Student: The target is a rhodanese-like domain-containing protein from Fundicoccus ignavus, possibly just one domain of it: MQHLAYQATAPYQWIDMRSQTAFQAGHLKGALNLIPGNFKKYAGDLLQAKQPIALVLDADLENQLPELERQLDSQGFTQLAGYLLIADVPQADLQTQATITAADFINLPAGDFTLLDVRHPDEITRPAPEKQLQNIALEELAFNYERLQPGQTIYTLCGSGNRATAAASFLAVKGYQSVVIEGGMKAVQALNP

The starting design is a 63-residue minibinder: MDLAEARRDAADRQDYDRFRERLRALRREGADDAELRRVFESRRADYESGALRLSRRFAAMFR

The two are predicted to dock like this:
Amino acid sequence: MQHLAYQATAPYQWIDMRSQTAFQAGHLKGALNLIPGNFKKYAGDLLQAKQPIALVLDADLENQLPELERQLDSQGFTQLAGYLLIADVPQADLQTQATITAADFINLPAGDFTLLDVRHPDEITRPAPEKQLQNIALEELAFNYERLQPGQTIYTLCGSGNRATAAASFLAVKGYQSVVIEGGMKAVQALNP
Amino acid sequence: MDLAEARRDAADRQDYDRFRERLRALRREGADDAELRRVFESRRADYESGALRLSRRFAAMFR
Repeated sequence: MQHLAYQATAPYQWIDMRSQTAFQAGHLKGALNLIPGNFKKYAGDLLQAKQPIALVLDADLENQLPELERQLDSQGFTQLAGYLLIADVPQADLQTQATITAADFINLPAGDFTLLDVRHPDEITRPAPEKQLQNIALEELAFNYERLQPGQTIYTLCGSGNRATAAASFLAVKGYQSVVIEGGMKAVQALNP
Repeated sequence: MDLAEARRDAADRQDYDRFRERLRALRREGADDAELRRVFESRRADYESGALRLSRRFAAMFR
């Protein structure tokens, strides 16, 4: 897999495979956050198969490149251009992903927002808070996101935050204001064990 | 859960997996998001008319 030179105008589907917290702290604009396990589960639902893909990695993931390449090939992603290390991106071209603690979200007054639970209903054992809730599974988001009202803040929720960060990054590319609930339902449940 | 609901839930999981793979296959063949939404909405219409019966868990996907 080719190590790409950084070029701000490159027309790739950028897939940032770093952890949710690394992505949230600073990422290449327009990148979708899919950690390797979520890439395996959701890339076929979220990406355009015939458009070129490039990866954004940290050094910890670089040693996994052979396996990542095999995974991409097995899913029919034949237009892999290569990878970029996050260290290659100038700080001026990084953006952050807004987050909120579970406690602060629970204490929000009613307002112009949606709580988006991206879990599939068949996996839900503890319901999300009934706080302006919509449920759109992550695997359905690419074709169903327009059910969300533009102009509302979209608070994303899943079990641990990884899928919620994927959803938030997807929505940001579509022009929505997204905020990830840190730690997902695990954090919400910790407030009321 | 009563026995009839448990049977529908198990069948619905298998059916959902096939449906999701159908959507993925369409995307690999070049379908855009509007076409995928139409296919999803056709399944919603079948649920709303009663032609498709779903357990409570799977019916929630259409809320």

How does it sit?

Tutor: In binder helix 1, Tyr16 hydrogen-bonds to target Glu139 and Glu140, while Arg20 and Arg24 form salt bridges with target Asp45. Binder Leu23 joins Asp33, Leu36, Arg37 and Phe40 of helix 2 around target Phe143. Helix 3 lies against the target's His120, Pro121 and Asp122 loop. Every structure and effect on binding here is a computed prediction, not a measurement.

Student: With that as the reference, would p.Arg24Lys bind more weakly or more strongly?

Tutor: Far more weakly, by prediction. Binder Arg24 rests against target Asp45, pairs with its charge and hydrogen-bonds to the backbone of target Lys41. Lysine only grazes Asp45. Charge alone seems insufficient without arginine's reach and multiple hydrogen-bond donors.

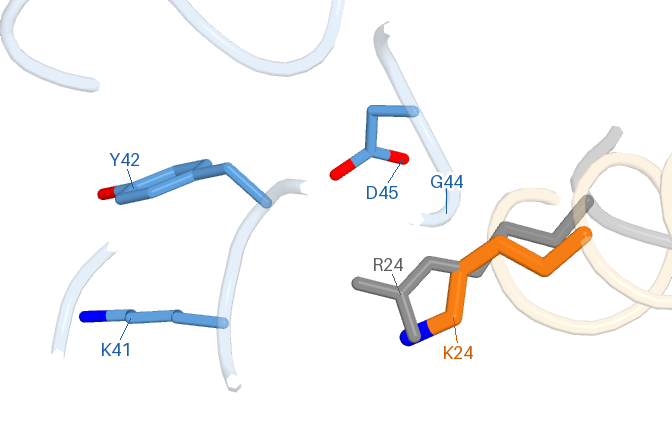
Binder p.Arg24Lys near target Lys41 and Asp45, with the old side chain gray, the new one orange and target residues blue. Only one of the repeated predictions is pictured each time, with dashes for its possible hydrogen bonds; some don't hold up in repeat predictions, and the text doesn't count them.

Student: Does p.Phe40Ile improve recognition of the target?

Tutor: No, predicted recognition worsens greatly. Binder Phe40 spans target Glu140 and Phe143, whereas isoleucine reaches only Phe143. Some contacts appear elsewhere, but binder Asp33 and Arg37 each lose an interaction with that target ring. A shorter, branched side chain probably fills the space poorly.

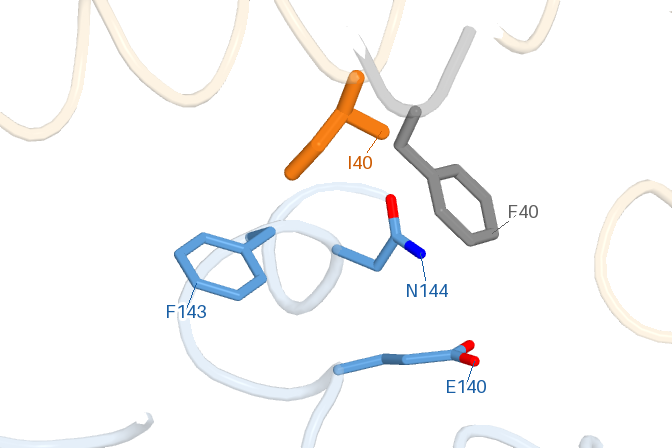
Binder p.Phe40Ile beside target Glu140, Phe143 and Asn144.

Student: Which word fits binding with p.Tyr16Phe: stronger or weaker?

Tutor: Weaker, by a large computed margin. The ring still leans on target His120, but removing the hydroxyl removes the hydrogen bonds to target Glu139 and Glu140. That acidic pair appears to need a donor.

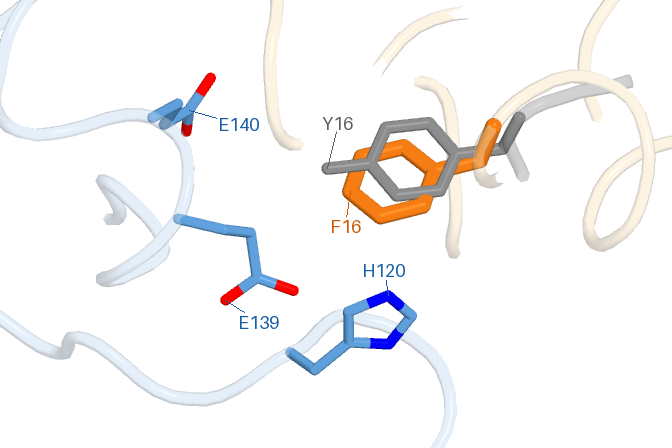
Binder p.Tyr16Phe with target His120, Glu139 and Glu140.

Student: Does p.Arg28Glu reduce affinity?

Tutor: Yes, predicted affinity drops sharply. Either residue only brushes target Ala49 and Lys50, but a faint contact with target Gln75 goes, as does binder Arg24's packing against target Asp45. Added negative charge may be unwelcome near that aspartate, though the contacts hardly explain so large a loss.

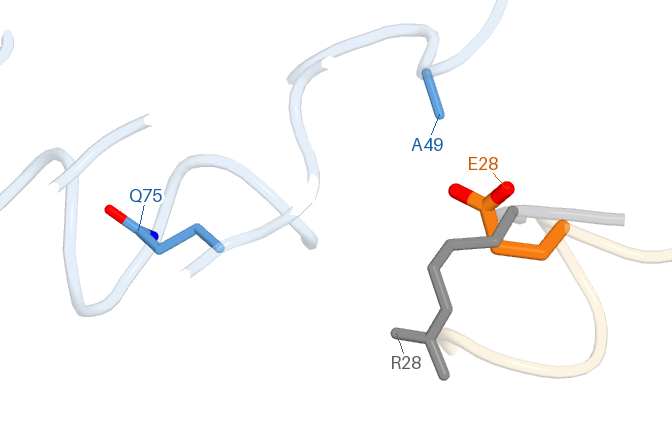
Binder p.Arg28Glu near target Ala49 and Gln75.

Student: Would p.Asp9Gly bind more weakly than the reference, or more strongly?

Tutor: More weakly, the prediction says. Neither residue has a lasting target contact. Elsewhere, salt bridges appear while binder Arg24, Asp33 and Phe40 lose some packing. Glycine may loosen helix 1, an indirect effect.

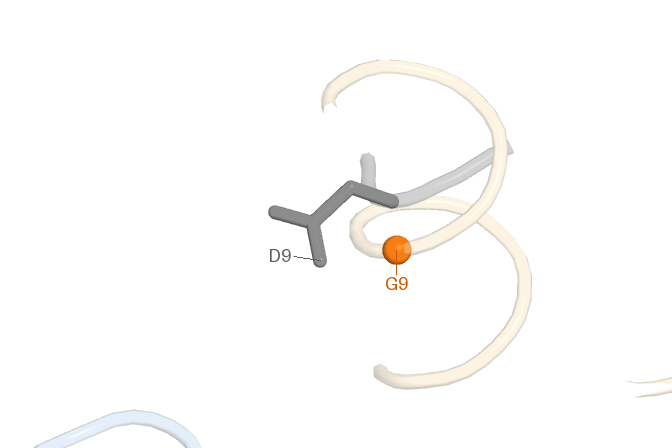
Binder p.Asp9Gly, with no target residue close enough to draw.

Student: Does p.Met61Thr confer better recognition?

Tutor: Yes, modelled recognition improves, and this design becomes the reference. Both side chains only skim target Pro121 and Glu140. Binder Tyr16 gains packing against target Glu139, while binder Arg24 loses its packing against target Asp45. Perhaps the smaller residue lets the tyrosine settle closer.

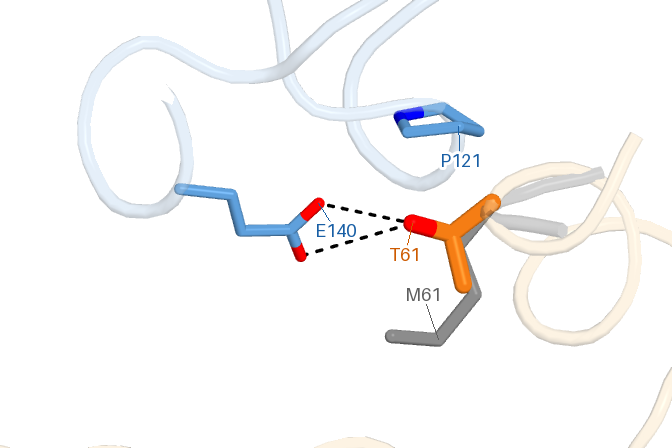
Binder p.Met61Thr beside target Pro121 and Glu140.

Student: Pick the word for p.Arg13Ile/p.Leu23Tyr/p.Arg24Lys/p.Asp33Thr: stronger or weaker?

Tutor: Far weaker is the prediction, and no reliable placement of the binder emerges. In the reference, binder Arg13 and Arg24 pair with target Asp122 and Asp45, and binder Leu23 and Asp33 flank target Phe143. The lysine is a suspect because it hurts alone, but the others may contribute.

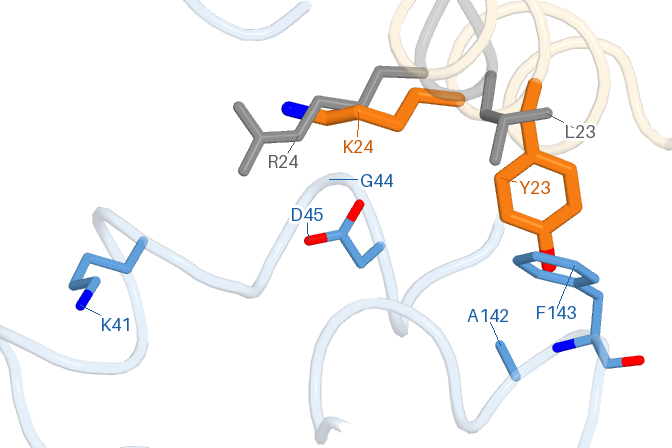
Binder p.Arg24Lys and p.Leu23Tyr with target Lys41, Asp45 and Phe143.

Student: Does p.Tyr16Leu/p.Arg24Tyr/p.Arg57Glu/p.Phe58Leu lower affinity?

Tutor: Yes, computed affinity falls, and the binder shifts position. Its new Tyr24 packs against and hydrogen-bonds to target His120 and Glu140, which binder Tyr16 holds in the reference. Neither leucine keeps a stable contact, binder Glu57 lacks arginine's bond to target Asp122, and binder Arg20 trades target Asp45 for Glu140. The new arrangement apparently compensates only partly.

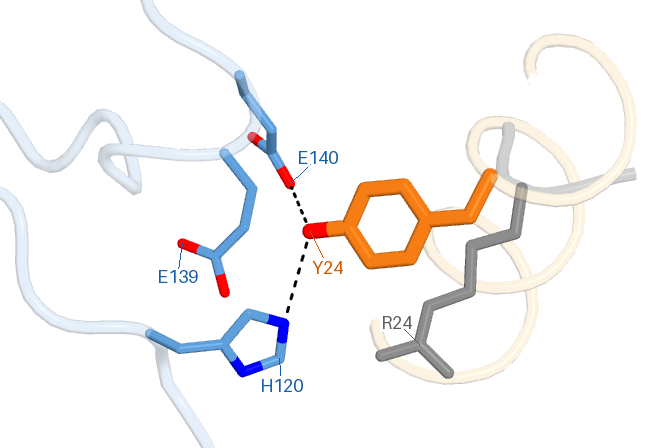
Binder p.Arg24Tyr near target His120, Glu139 and Glu140, with the old binder laid onto the new pose.

Student: Would p.Thr61Leu bind more weakly or more strongly?

Tutor: It is expected to bind much more weakly. Leucine presses against target Pro121 and Glu140, which threonine only skims. However, binder Tyr16 loses packing with target Glu139, and binder Arg57 loses its hydrogen bond to target Asp122. Extra bulk here may displace more useful contacts.

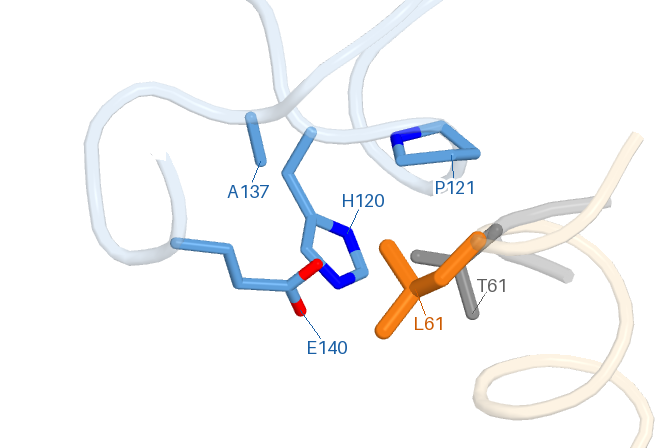
Binder p.Thr61Leu among target His120, Pro121 and Glu140.

Student: Is recognition improved by p.Tyr16Leu/p.Arg24Lys/p.Asp33Glu/p.Arg63Lys?

Tutor: No, it is predicted to be far worse, with the binding arrangement too uncertain to read. The design replaces the binder's partners for target Glu139 and Glu140, Asp45, Phe143 and Arg147. Losing binder Tyr16 and Arg24 together is a plausible cause, though the effects cannot be separated.

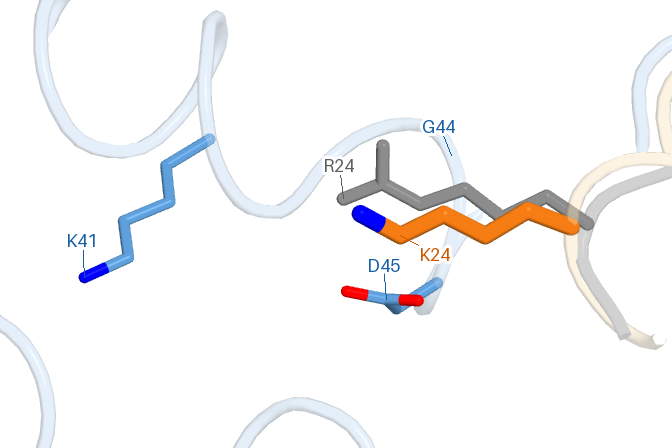
Binder p.Arg24Lys beside target Lys41, Gly44 and Asp45.

Student: Stronger or weaker for p.Arg8Ala/p.Asp9Gly/p.Arg57Gly/p.Arg63Glu?

Tutor: Stronger, as modelled, so all four join Thr61 in the reference. Binder positions 8 and 9 have no lasting target contact before or after. Binder Gly57 gives up arginine's packing against target Asp122 but bonds to it backbone to backbone, while binder position 63 loses its backbone bond to target Arg147. Glycine may allow a close approach to the loop, but no single substitution can take credit. Notice that p.Asp9Gly is carried along despite being unfavorable alone in the starting design.

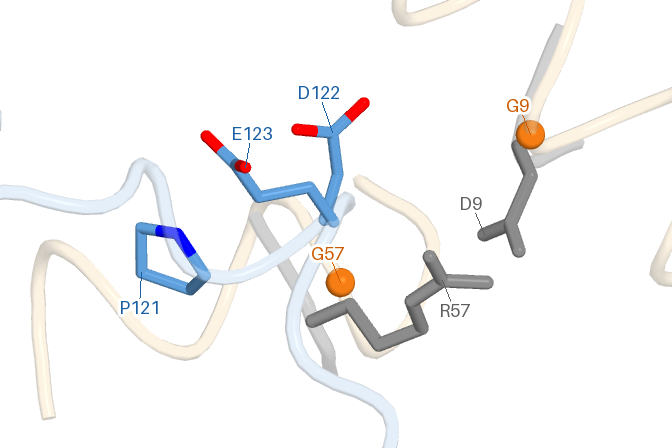
Binder p.Arg57Gly and p.Asp9Gly, with target Pro121, Asp122 and Glu123.

Student: Does p.Tyr16Phe/p.Phe40Gly/p.Phe58Leu/p.Ala60Ser reduce affinity?

Tutor: Yes, expected affinity falls steeply, and the binder cannot be placed with confidence. In the reference, binder Phe58 and Ala60 cover the target loop around Pro121. Changing them may matter, but losing binder Tyr16's hydroxyl and Phe40's ring could be enough, judging from the single substitutions.

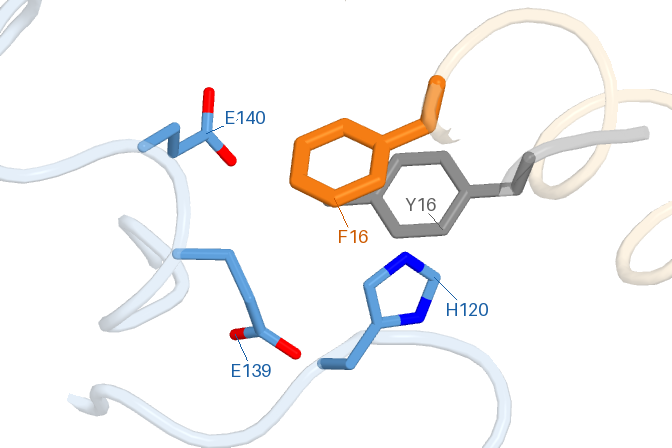
Binder p.Tyr16Phe near target His120, Glu139 and Glu140.

Student: Would p.Phe62Leu bind more weakly than the reference, or more strongly?

Tutor: Far more weakly, as computed. Binder Phe62 has no persistent target contact, and leucine merely grazes target Arg147. Yet binder Gly57 loses its bond to target Asp122, and binder Tyr16 and Phe58 lose packing with target Glu139 and His120, respectively. The ring may position helix 3 from within the binder.

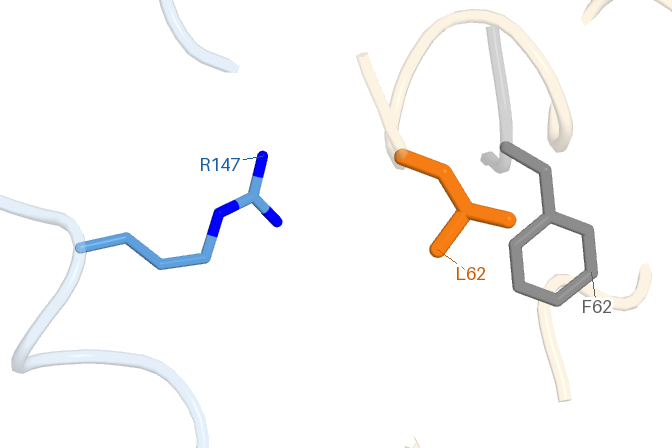
Binder p.Phe62Leu near target Arg147.

Student: Does p.Arg27Lys/p.Leu36Phe/p.Gly57Ala/p.Ala60Ser improve recognition?

Tutor: No, predicted recognition is much poorer. Binder Lys27 replaces arginine's glancing contacts with a hydrogen bond to the target Asp45 backbone, and binder Phe36 still meets target Phe143. But binder Ala57 exchanges the backbone bond to target Asp122 for packing, and binder Ser60 scarcely reaches target Pro121. A disturbed fit at the loop is one possible cause.

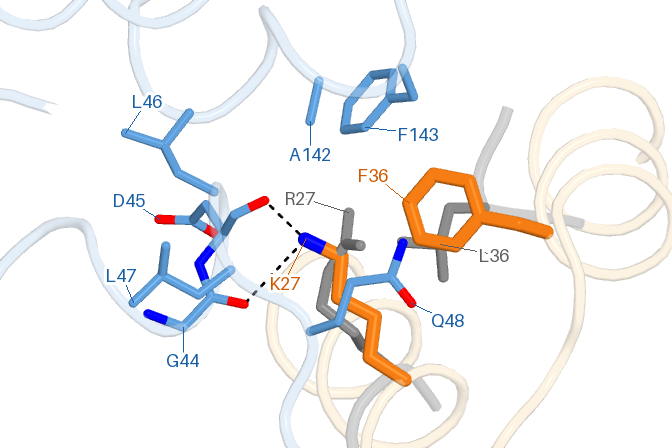
Binder p.Arg27Lys and p.Leu36Phe with target Asp45, Gln48 and Phe143.

Student: Which describes binding with p.Phe40Lys: stronger or weaker?

Tutor: Much weaker, by prediction. Like isoleucine, lysine keeps packing with target Phe143 but not with Glu140, despite the opposite charge. Binder Asp33 also loses its packing, and binder Gly57 its backbone bond. This site seems to favor a broad aromatic face.

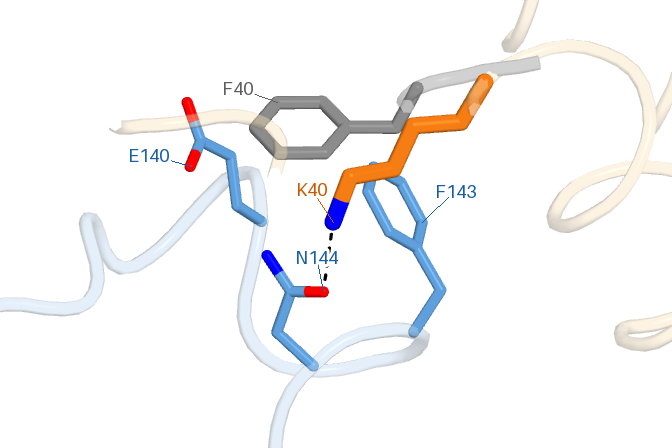
Binder p.Phe40Lys beside target Glu140, Phe143 and Asn144.

Student: Which design is best overall?

Tutor: The one carrying p.Arg8Ala/p.Asp9Gly/p.Arg57Gly/p.Met61Thr/p.Arg63Glu, which has a confidently modelled interface and is predicted to bind far better than the start: MDLAEARAGAADRQDYDRFRERLRALRREGADDAELRRVFESRRADYESGALRLSRGFAATFE

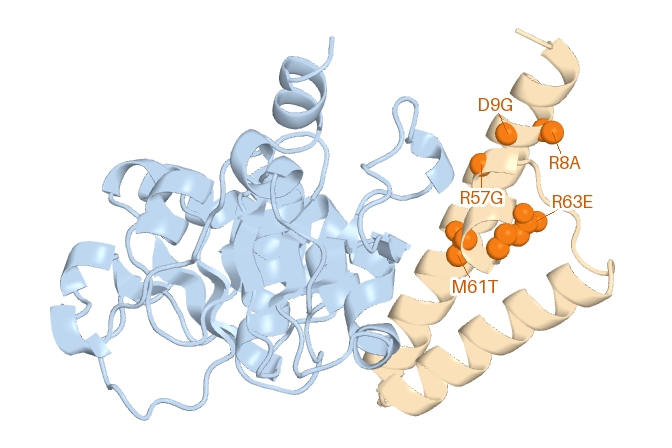
The whole final complex, with the target pale blue, the binder pale orange and side chains that differ from the start as orange spheres.

Student: So what does this target want from a binder?

Tutor: The predictions favor tyrosine at binder position 16, donating toward target Glu139 and Glu140, and arginine at 24, holding target Asp45 and the Lys41 backbone. They also favor phenylalanine at 40, spanning target Glu140 and Phe143. Binder Arg13, Arg20 and Arg37 add salt bridges, and binder Leu23 and Leu36 flank target Phe143, though none is tested alone.

Along the target's Pro121 loop, the favored binder has Gly57, Phe58 and Ala60, with a small threonine at 61 and Phe62 apparently supporting them. The predictions argue against lysine at 24, removing the hydroxyl at 16, losing the rings at 40 or 62, glutamate at 28 and bulk at 61.